# Side-chain swaps in a nanobody against a pyrin domain-containing protein

The target is a pyrin domain-containing protein from Elopomorpha.

Target sequence, possibly a single domain of the protein: MPKSVRDRIIAVLDTLSKKQLIVFKHKLSELKIIGYGLIEKEITVQITQRLVSKFTEARAIARTAEVLRAIGLQDEADSLEQGENDRK

Starting nanobody, numbered sequentially along the chain: QVQLVESGGGLVQAEGSLRLSCLVSGDTFSSSALGWYRQAPGKQREFVARIGRSGYISYADSVRGRFTISKDNSKKTLYLQMGSLQPEDTAVYYCRLNDYDVYWGQGTQVTVSS

Modelled complex:
Amino acid sequence: MPKSVRDRIIAVLDTLSKKQLIVFKHKLSELKIIGYGLIEKEITVQITQRLVSKFTEARAIARTAEVLRAIGLQDEADSLEQGENDRK
Amino acid sequence: QVQLVESGGGLVQAEGSLRLSCLVSGDTFSSSALGWYRQAPGKQREFVARIGRSGYISYADSVRGRFTISKDNSKKTLYLQMGSLQPEDTAVYYCRLNDYDVYWGQGTQVTVSS
């Protein structure tokens, strides 16, 4: 089965350091995508579900990659947009 | 306080193989995201392979099918098995650990001769 949009986003966010994930959450709030208070204590699975709900599956990859690039995480954004990651 | 020491680099003929190791000090190895990056002279450092906190593995397209990333939590060691090596794989290879912060090793030179 091909990887879901959610699994692809989770796989990339799980590579971030904890500081990078905090910066990512703040950027989502700064861009008025999701308020920081809603996601401050959420794990990558929960944040991903919110991203998919907010952007729809059709746009979630590209929009998440834009946020990653906005905080300087170009490699992570490229990885996400390249499509399916290898299995664990 | 976290230290990463790469080893296993060297000179190898084209089509050859090498196995890189990265020994990590500290207690967070098994819960961290880990990766390999490389930098050729005059170029920006580029992603090679990584293992996320949940065990998801990703490769750069240029190495997919030729390189294999793995780890041994009991030895706190990250590995990169490199096969079918080509001169364009020549670079300094760095390991990276993402815990609370991002930590880098000093790098190990890989040189692939034709």

All structures and binding effects here are computed estimates, and none has been tested by experiment.

Design 1. Swapping the binder's Gly55 to Glu has essentially no predicted effect on binding. Glycine at this CDR2 position only grazes the target's Lys88, and glutamate does the same. An acid near a lysine might be expected to form a salt bridge, but none appears. The starting nanobody remains the reference.

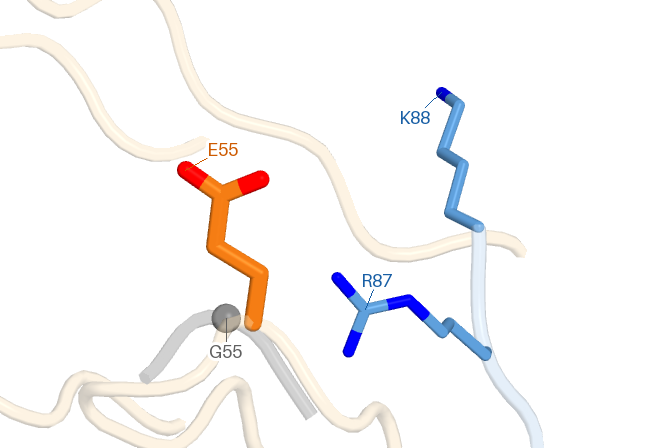
Gly55 to Glu beside the target's Arg87 and Lys88, with the old side chain in gray, the new one in orange and target residues in blue. In every panel, a dashed line is a polar contact in that particular model; the description keeps to bonds found in a majority of the models.

Design 2. With Tyr56 to Phe in CDR2 and Tyr100 to Asp in CDR3, the predicted binding call is an improvement on the reference. Phe56 keeps tyrosine's contact with the target's Ala11 and also reaches Lys3. Asp100 gives up packing against the target's Lys18 and Lys19 but retains the backbone hydrogen bond to Lys19. Elsewhere, the binder's Arg53 settles against Asp14, while its Ser54 and Ser58 lose hydrogen bonds to Asp14 and Asn85. A less polar ring may suit the alanine, and a negative charge may suit the lysines, but the two contributions cannot be separated. Both swaps go into the new reference.

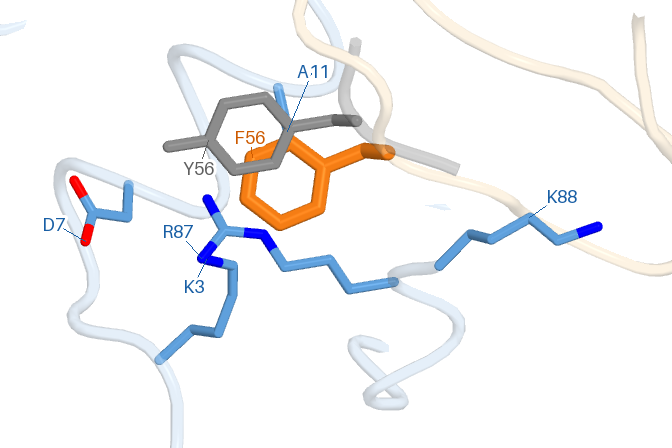
Tyr56 to Phe, with the target's Lys3, Asp7, Ala11, Arg87 and Lys88.

Design 3. Modeling suggests that Asn98 to Asp greatly loosens binding. In the reference, this CDR3 asparagine hydrogen-bonds to the backbone of the target's Thr15 and rests against Ser17. With aspartate, the nanobody finds no reliable placement, so there are no new contacts to compare. One possible reason is that asparagine's amide can donate a hydrogen bond to a backbone carbonyl, which a charged aspartate cannot. Asn98 stays.

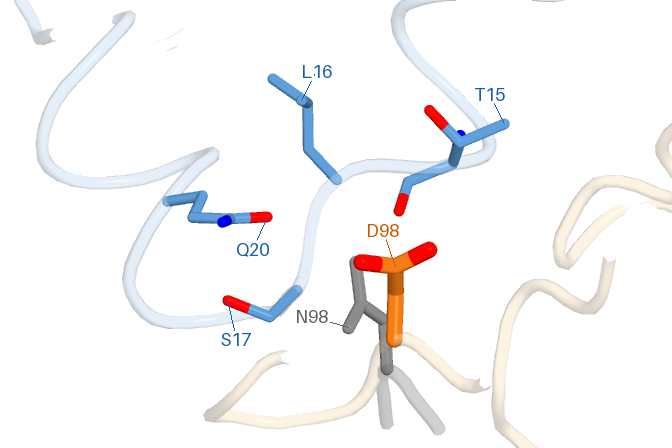
Asn98 to Asp, with the target's Thr15, Leu16, Ser17 and Gln20.

Design 4. The Arg50 to Tyr variant is predicted to lower affinity. Arginine, in CDR2, lies against the target's Thr15 and hydrogen-bonds to Ser79. Tyrosine instead bonds to the backbone of Ala11 and Val12 and packs against both, as well as Thr15. The nanobody shifts, and its framework residue Phe47 moves from the target's Asp75 to Ser79. Arginine's long, positive side chain probably suits this site near the acidic Asp75 and Glu76, and the new contacts do not appear to compensate. The swap is dropped.

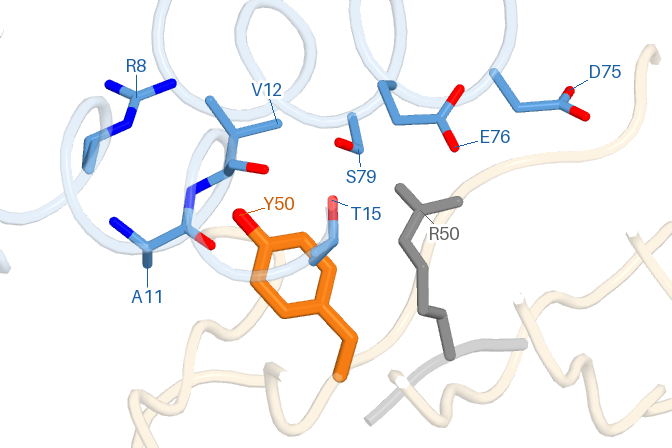
Arg50 to Tyr, with the target's Arg8, Ala11, Val12, Thr15, Asp75, Glu76 and Ser79.

Design 5. Changing Asp100 to His is expected to make the nanobody bind worse. Histidine keeps the backbone hydrogen bond to the target's Lys19 and adds packing against Lys18, while the binder's Ser54 gains hydrogen bonds to Asp14. These contacts do not explain the decline. The likelier cause is the loss of a negative charge near two lysines, even though Asp100 forms no direct salt bridge. The reference keeps aspartate.

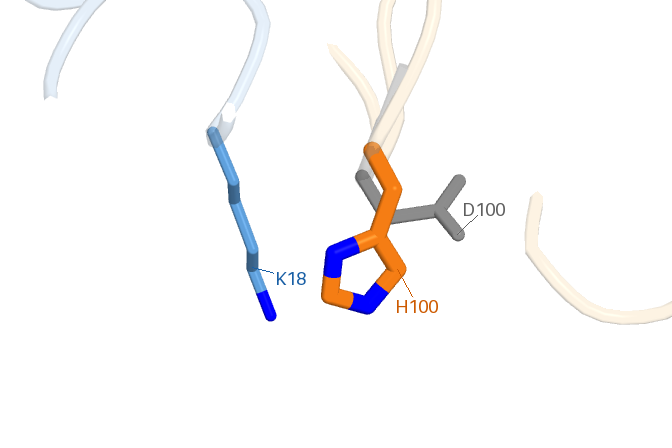
Asp100 to His, with the target's Lys18.

Design 6. The predicted effect of Ser54 to Leu on binding is favorable. Serine at this CDR2 position hardly meets the target's Asp14 in the reference, whereas leucine packs against it. Two other contacts fade: the binder's Arg53 no longer packs on Asp14, and its Phe56 leaves Lys3. Leucine may seem an odd partner for aspartate, but it can cover the carbon portion of the residue, and this snugger fit plausibly accounts for the gain. Leu54 joins the reference.

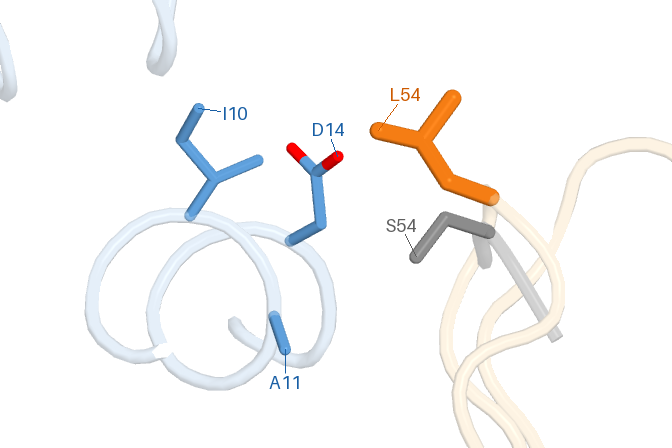
Ser54 to Leu, with the target's Ile10, Ala11 and Asp14.

Design 7. For Ser58 to Ile, the computed verdict is stronger binding than the reference. The CDR2 serine offers only a hydrogen bond to the target's Asn85, which comes and goes between models. Isoleucine packs against the target's Ala11 and Val12, a nonpolar patch on a helix that suits a branched hydrocarbon. The binder's Phe56 also gains contact with Asp7, although its Arg53 loses a hydrogen bond to the Asp14 backbone. Covering the patch seems to be worth more than the polar contacts it costs, and Ile58 is carried forward.

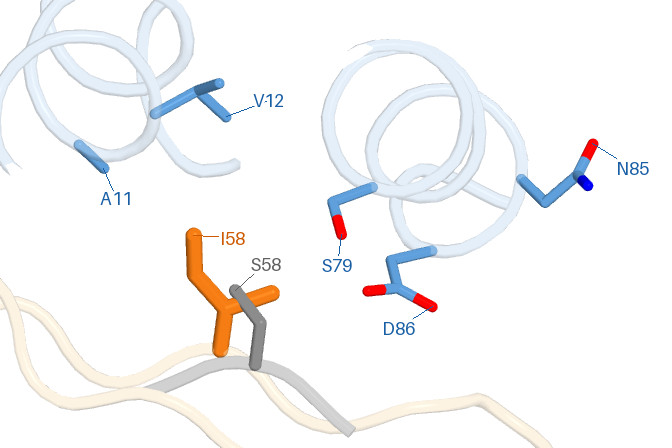
Ser58 to Ile, with the target's Ala11, Val12, Ser79, Asn85 and Asp86.

Design 8. The modeled complex suggests that Arg53 to Lys together with Asn98 to Thr weakens binding sharply. Locally, little changes. Lys53 preserves arginine's hydrogen bonds to the backbone of the target's Asp14 and Leu16 and adds another to Asp14, while Thr98 repeats asparagine's contacts with Thr15 and Ser17. Elsewhere, the binder's framework Arg64 loses its salt bridge to Asp86, and its Asp100 loses the backbone bond to Lys19. The pair may subtly alter how the nanobody sits, but neither swap can be blamed alone. Both are discarded.

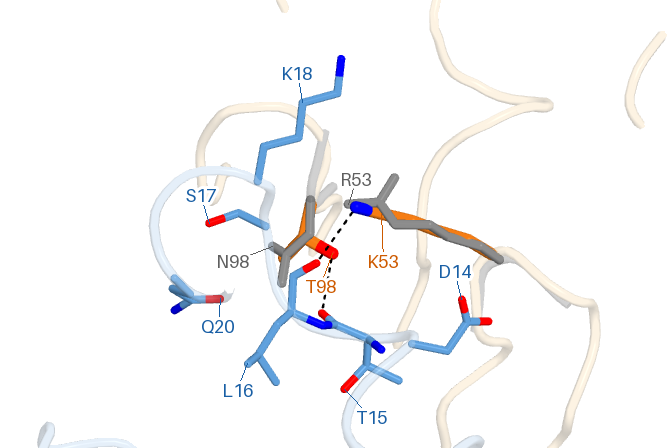
Arg53 to Lys and Asn98 to Thr, with the target's Asp14, Thr15, Leu16, Ser17, Lys18 and Gln20.

Design 9. Phe56 to Leu comes out as affinity-lowering in the prediction. Phenylalanine spans the target's Asp7 and Ala11, one helical turn apart, while leucine reaches only Ala11. The salt bridge from the binder's Arg64 to Asp86 also disappears. Both side chains are hydrophobic, so the ring's advantage probably lies in its reach and broad, flat face. Phe56 is retained.

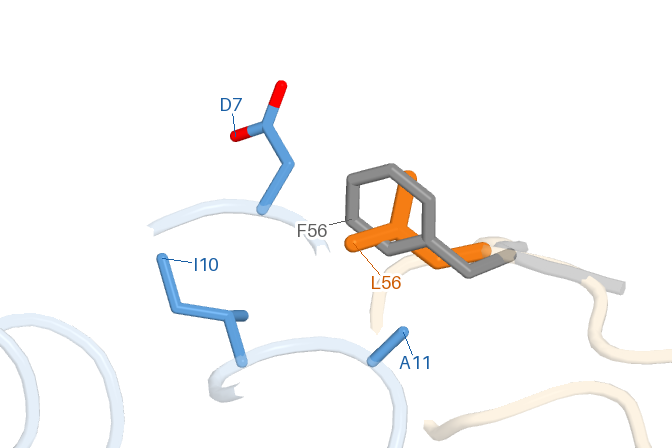
Phe56 to Leu, with the target's Asp7, Ile10 and Ala11.

Design 10. Combining Arg50 to Tyr with Gly52 to Asn is predicted to make the nanobody bind far worse. No dependable arrangement of the complex emerges. In the reference, Arg50 engages the target's Thr15 and Ser79, and Gly52, also in CDR2, just brushes Asp14 and Thr15. Tyr50 was already unfavorable alone, and a side chain at 52 may add crowding against the helix, though that swap is not tested separately. The reference stands.

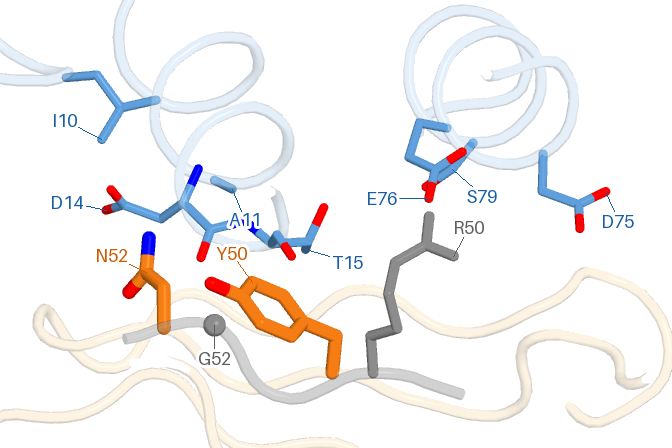
Arg50 to Tyr and Gly52 to Asn, with the target's Ile10, Ala11, Asp14, Thr15, Asp75, Glu76 and Ser79.

Design 11. Asp99 to Leu and Asp101 to Lys, both in CDR3, have an unfavorable computed effect on binding. Asp99's backbone hydrogen bond to the target's Lys18 gives way to one between Leu99 and Ser17. Asp101 packs against the target's Lys19 and forms a salt bridge with it, whereas Lys101 holds no lasting contact. The binder's Tyr37 gains a hydrogen bond to Asp75, but its Phe56 and Ile58 lose Asp7 and Ala11, respectively. Removing two acids and adding a base probably makes the loop a poor match for the lysines. Neither swap is kept.

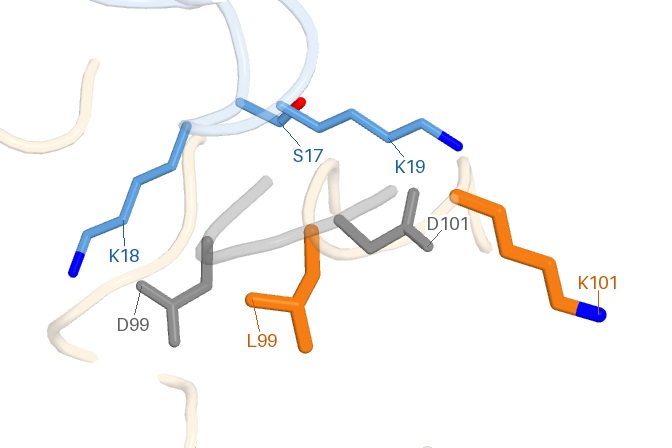
Asp99 to Leu and Asp101 to Lys, with the target's Ser17, Lys18 and Lys19.

Design 12. For Leu54 to Gly with Asp100 to Gln, the predicted call is much weaker binding than the reference. Glycine gives up nearly all of leucine's contact with the target's Asp14. Glutamine, like histidine before it, keeps the backbone bond to Lys19 and packs against Lys18 without supplying a negative charge. A new salt bridge from the binder's Arg45 to Asp75 does not rescue the design. Both swaps could contribute to the drop, and both are set aside.

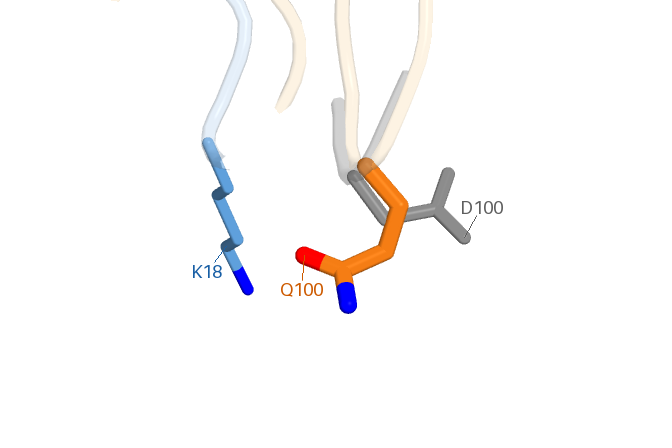
Asp100 to Gln, with the target's Lys18.

Design 13. The model indicates that Phe56 to Ile plus Ile58 to Ser loosens binding considerably. Ile56 touches the target's Ala11 but misses Asp7, as leucine did. Ser58 makes no persistent contact, giving up isoleucine's packing on Ala11 and Val12. This undoes the favorable swap of design 7 while also removing the ring, so the likely cause is thinner coverage of the same helix face. The reference is unchanged.

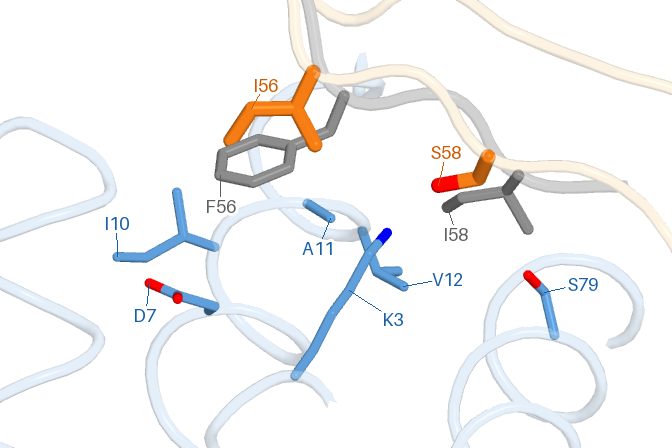
Phe56 to Ile and Ile58 to Ser, with the target's Lys3, Asp7, Ile10, Ala11, Val12 and Ser79.

Design 14. The variant with Arg50 to Gln and Asp100 to Gly is predicted to have much lower affinity. Gln50 still rests on the target's Thr15 but trades the hydrogen bond to Ser79 for one to the Ala11 backbone. Gly100 bonds to the backbone of Lys18 instead of Lys19, and the binder's Asp99 and Asn98 lose their contacts with Lys18 and Ser17, respectively. The binder's Phe47 also leaves Asp75. CDR3 appears to slip out of register, though the loss cannot be divided between the swaps. Neither is adopted.

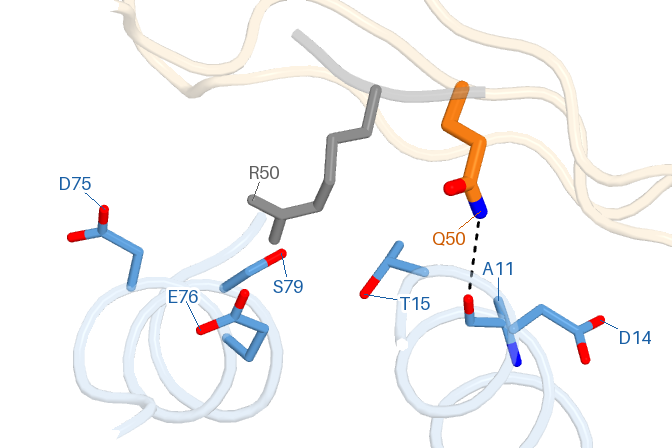
Arg50 to Gln, with the target's Ala11, Asp14, Thr15, Asp75, Glu76 and Ser79.

Design 15. Asp100 to Pro is expected to leave the nanobody binding much worse. The backbone hydrogen bond to the target's Lys19 vanishes, and proline merely skims Ser17, Lys18 and Lys19. The neighboring binder residue Asp99 loses its backbone bond to Lys18 too. Proline has no backbone NH and restricts the loop's shape, so it probably disrupts this pairing on top of removing the charge. Asp100 remains.

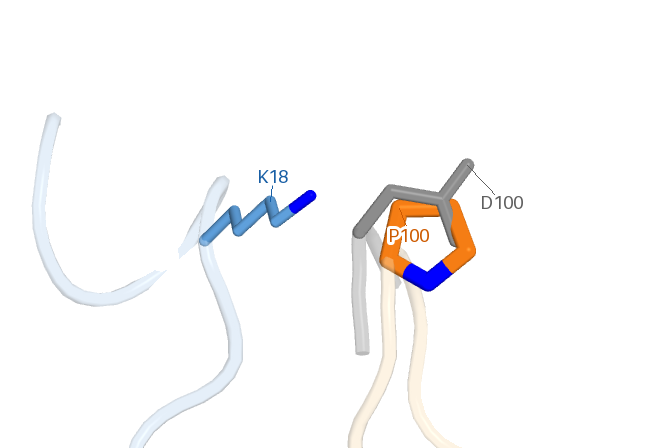
Asp100 to Pro, with the target's Lys18.

Design 16. Asp99 to Glu has a roughly neutral predicted effect on binding. Glutamate preserves both the negative charge and the backbone hydrogen bond to the target's Lys18, so the extra length seems to be tolerated. The binder's Arg64 loses its salt bridge to Asp86 at no evident cost, which suggests that this bridge alone is not decisive. The reference keeps Asp99.

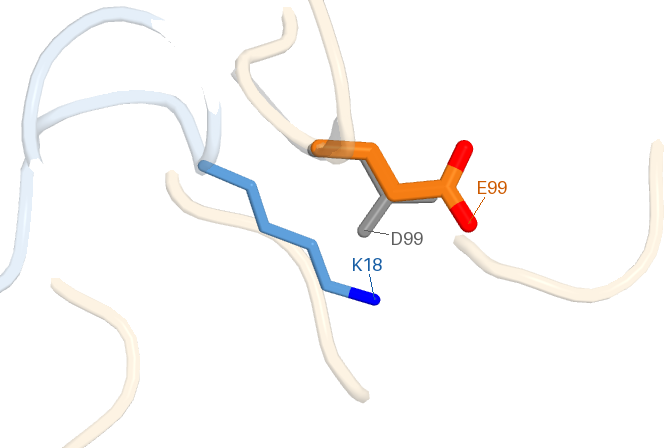
Asp99 to Glu, with the target's Lys18.

The best overall is design 7, which carries Ser54 to Leu, Tyr56 to Phe, Ser58 to Ile and Tyr100 to Asp. It is predicted to bind far better than the starting nanobody, with a confidently modeled interface.

Final sequence: QVQLVESGGGLVQAEGSLRLSCLVSGDTFSSSALGWYRQAPGKQREFVARIGRLGFIIYADSVRGRFTISKDNSKKTLYLQMGSLQPEDTAVYYCRLNDDDVYWGQGTQVTVSS

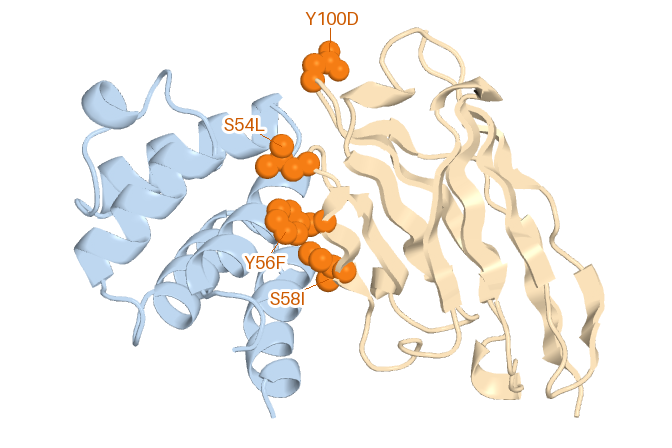
The whole final complex, with the target in pale blue, the binder in pale orange and the side chains that differ from the start as orange spheres.

Against the target helix that runs from Asp7 to Thr15, the predictions favor substantial nonpolar side chains in CDR2: leucine at 54 against Asp14, an aromatic ring at 56 spanning Asp7 and Ala11, and isoleucine at 58 over Ala11 and Val12. Beside them, they favor keeping the binder's Arg50, which links Thr15 and Ser79.

Near the target's Lys18 and Lys19, the models prefer an acidic CDR3 with its backbone pairing intact. That means Asp or Glu at 99, Asp at 100 and, on less direct evidence, Asp at 101, preceded by a neutral Asn98 that bonds to the Thr15 backbone. The final interface also includes the binder's Arg53 bonding to the backbone of Asp14 and Leu16, its Phe47 against Asp75 and its Arg96 paired with Glu76, though none of these is tested alone.

The predictions argue against smaller side chains at 54, 56 and 58, replacing Arg50, an acid at 98, and proline or loss of the negative charge at 100. Extra contacts do not guarantee better predicted binding when they come at the expense of fit or charge.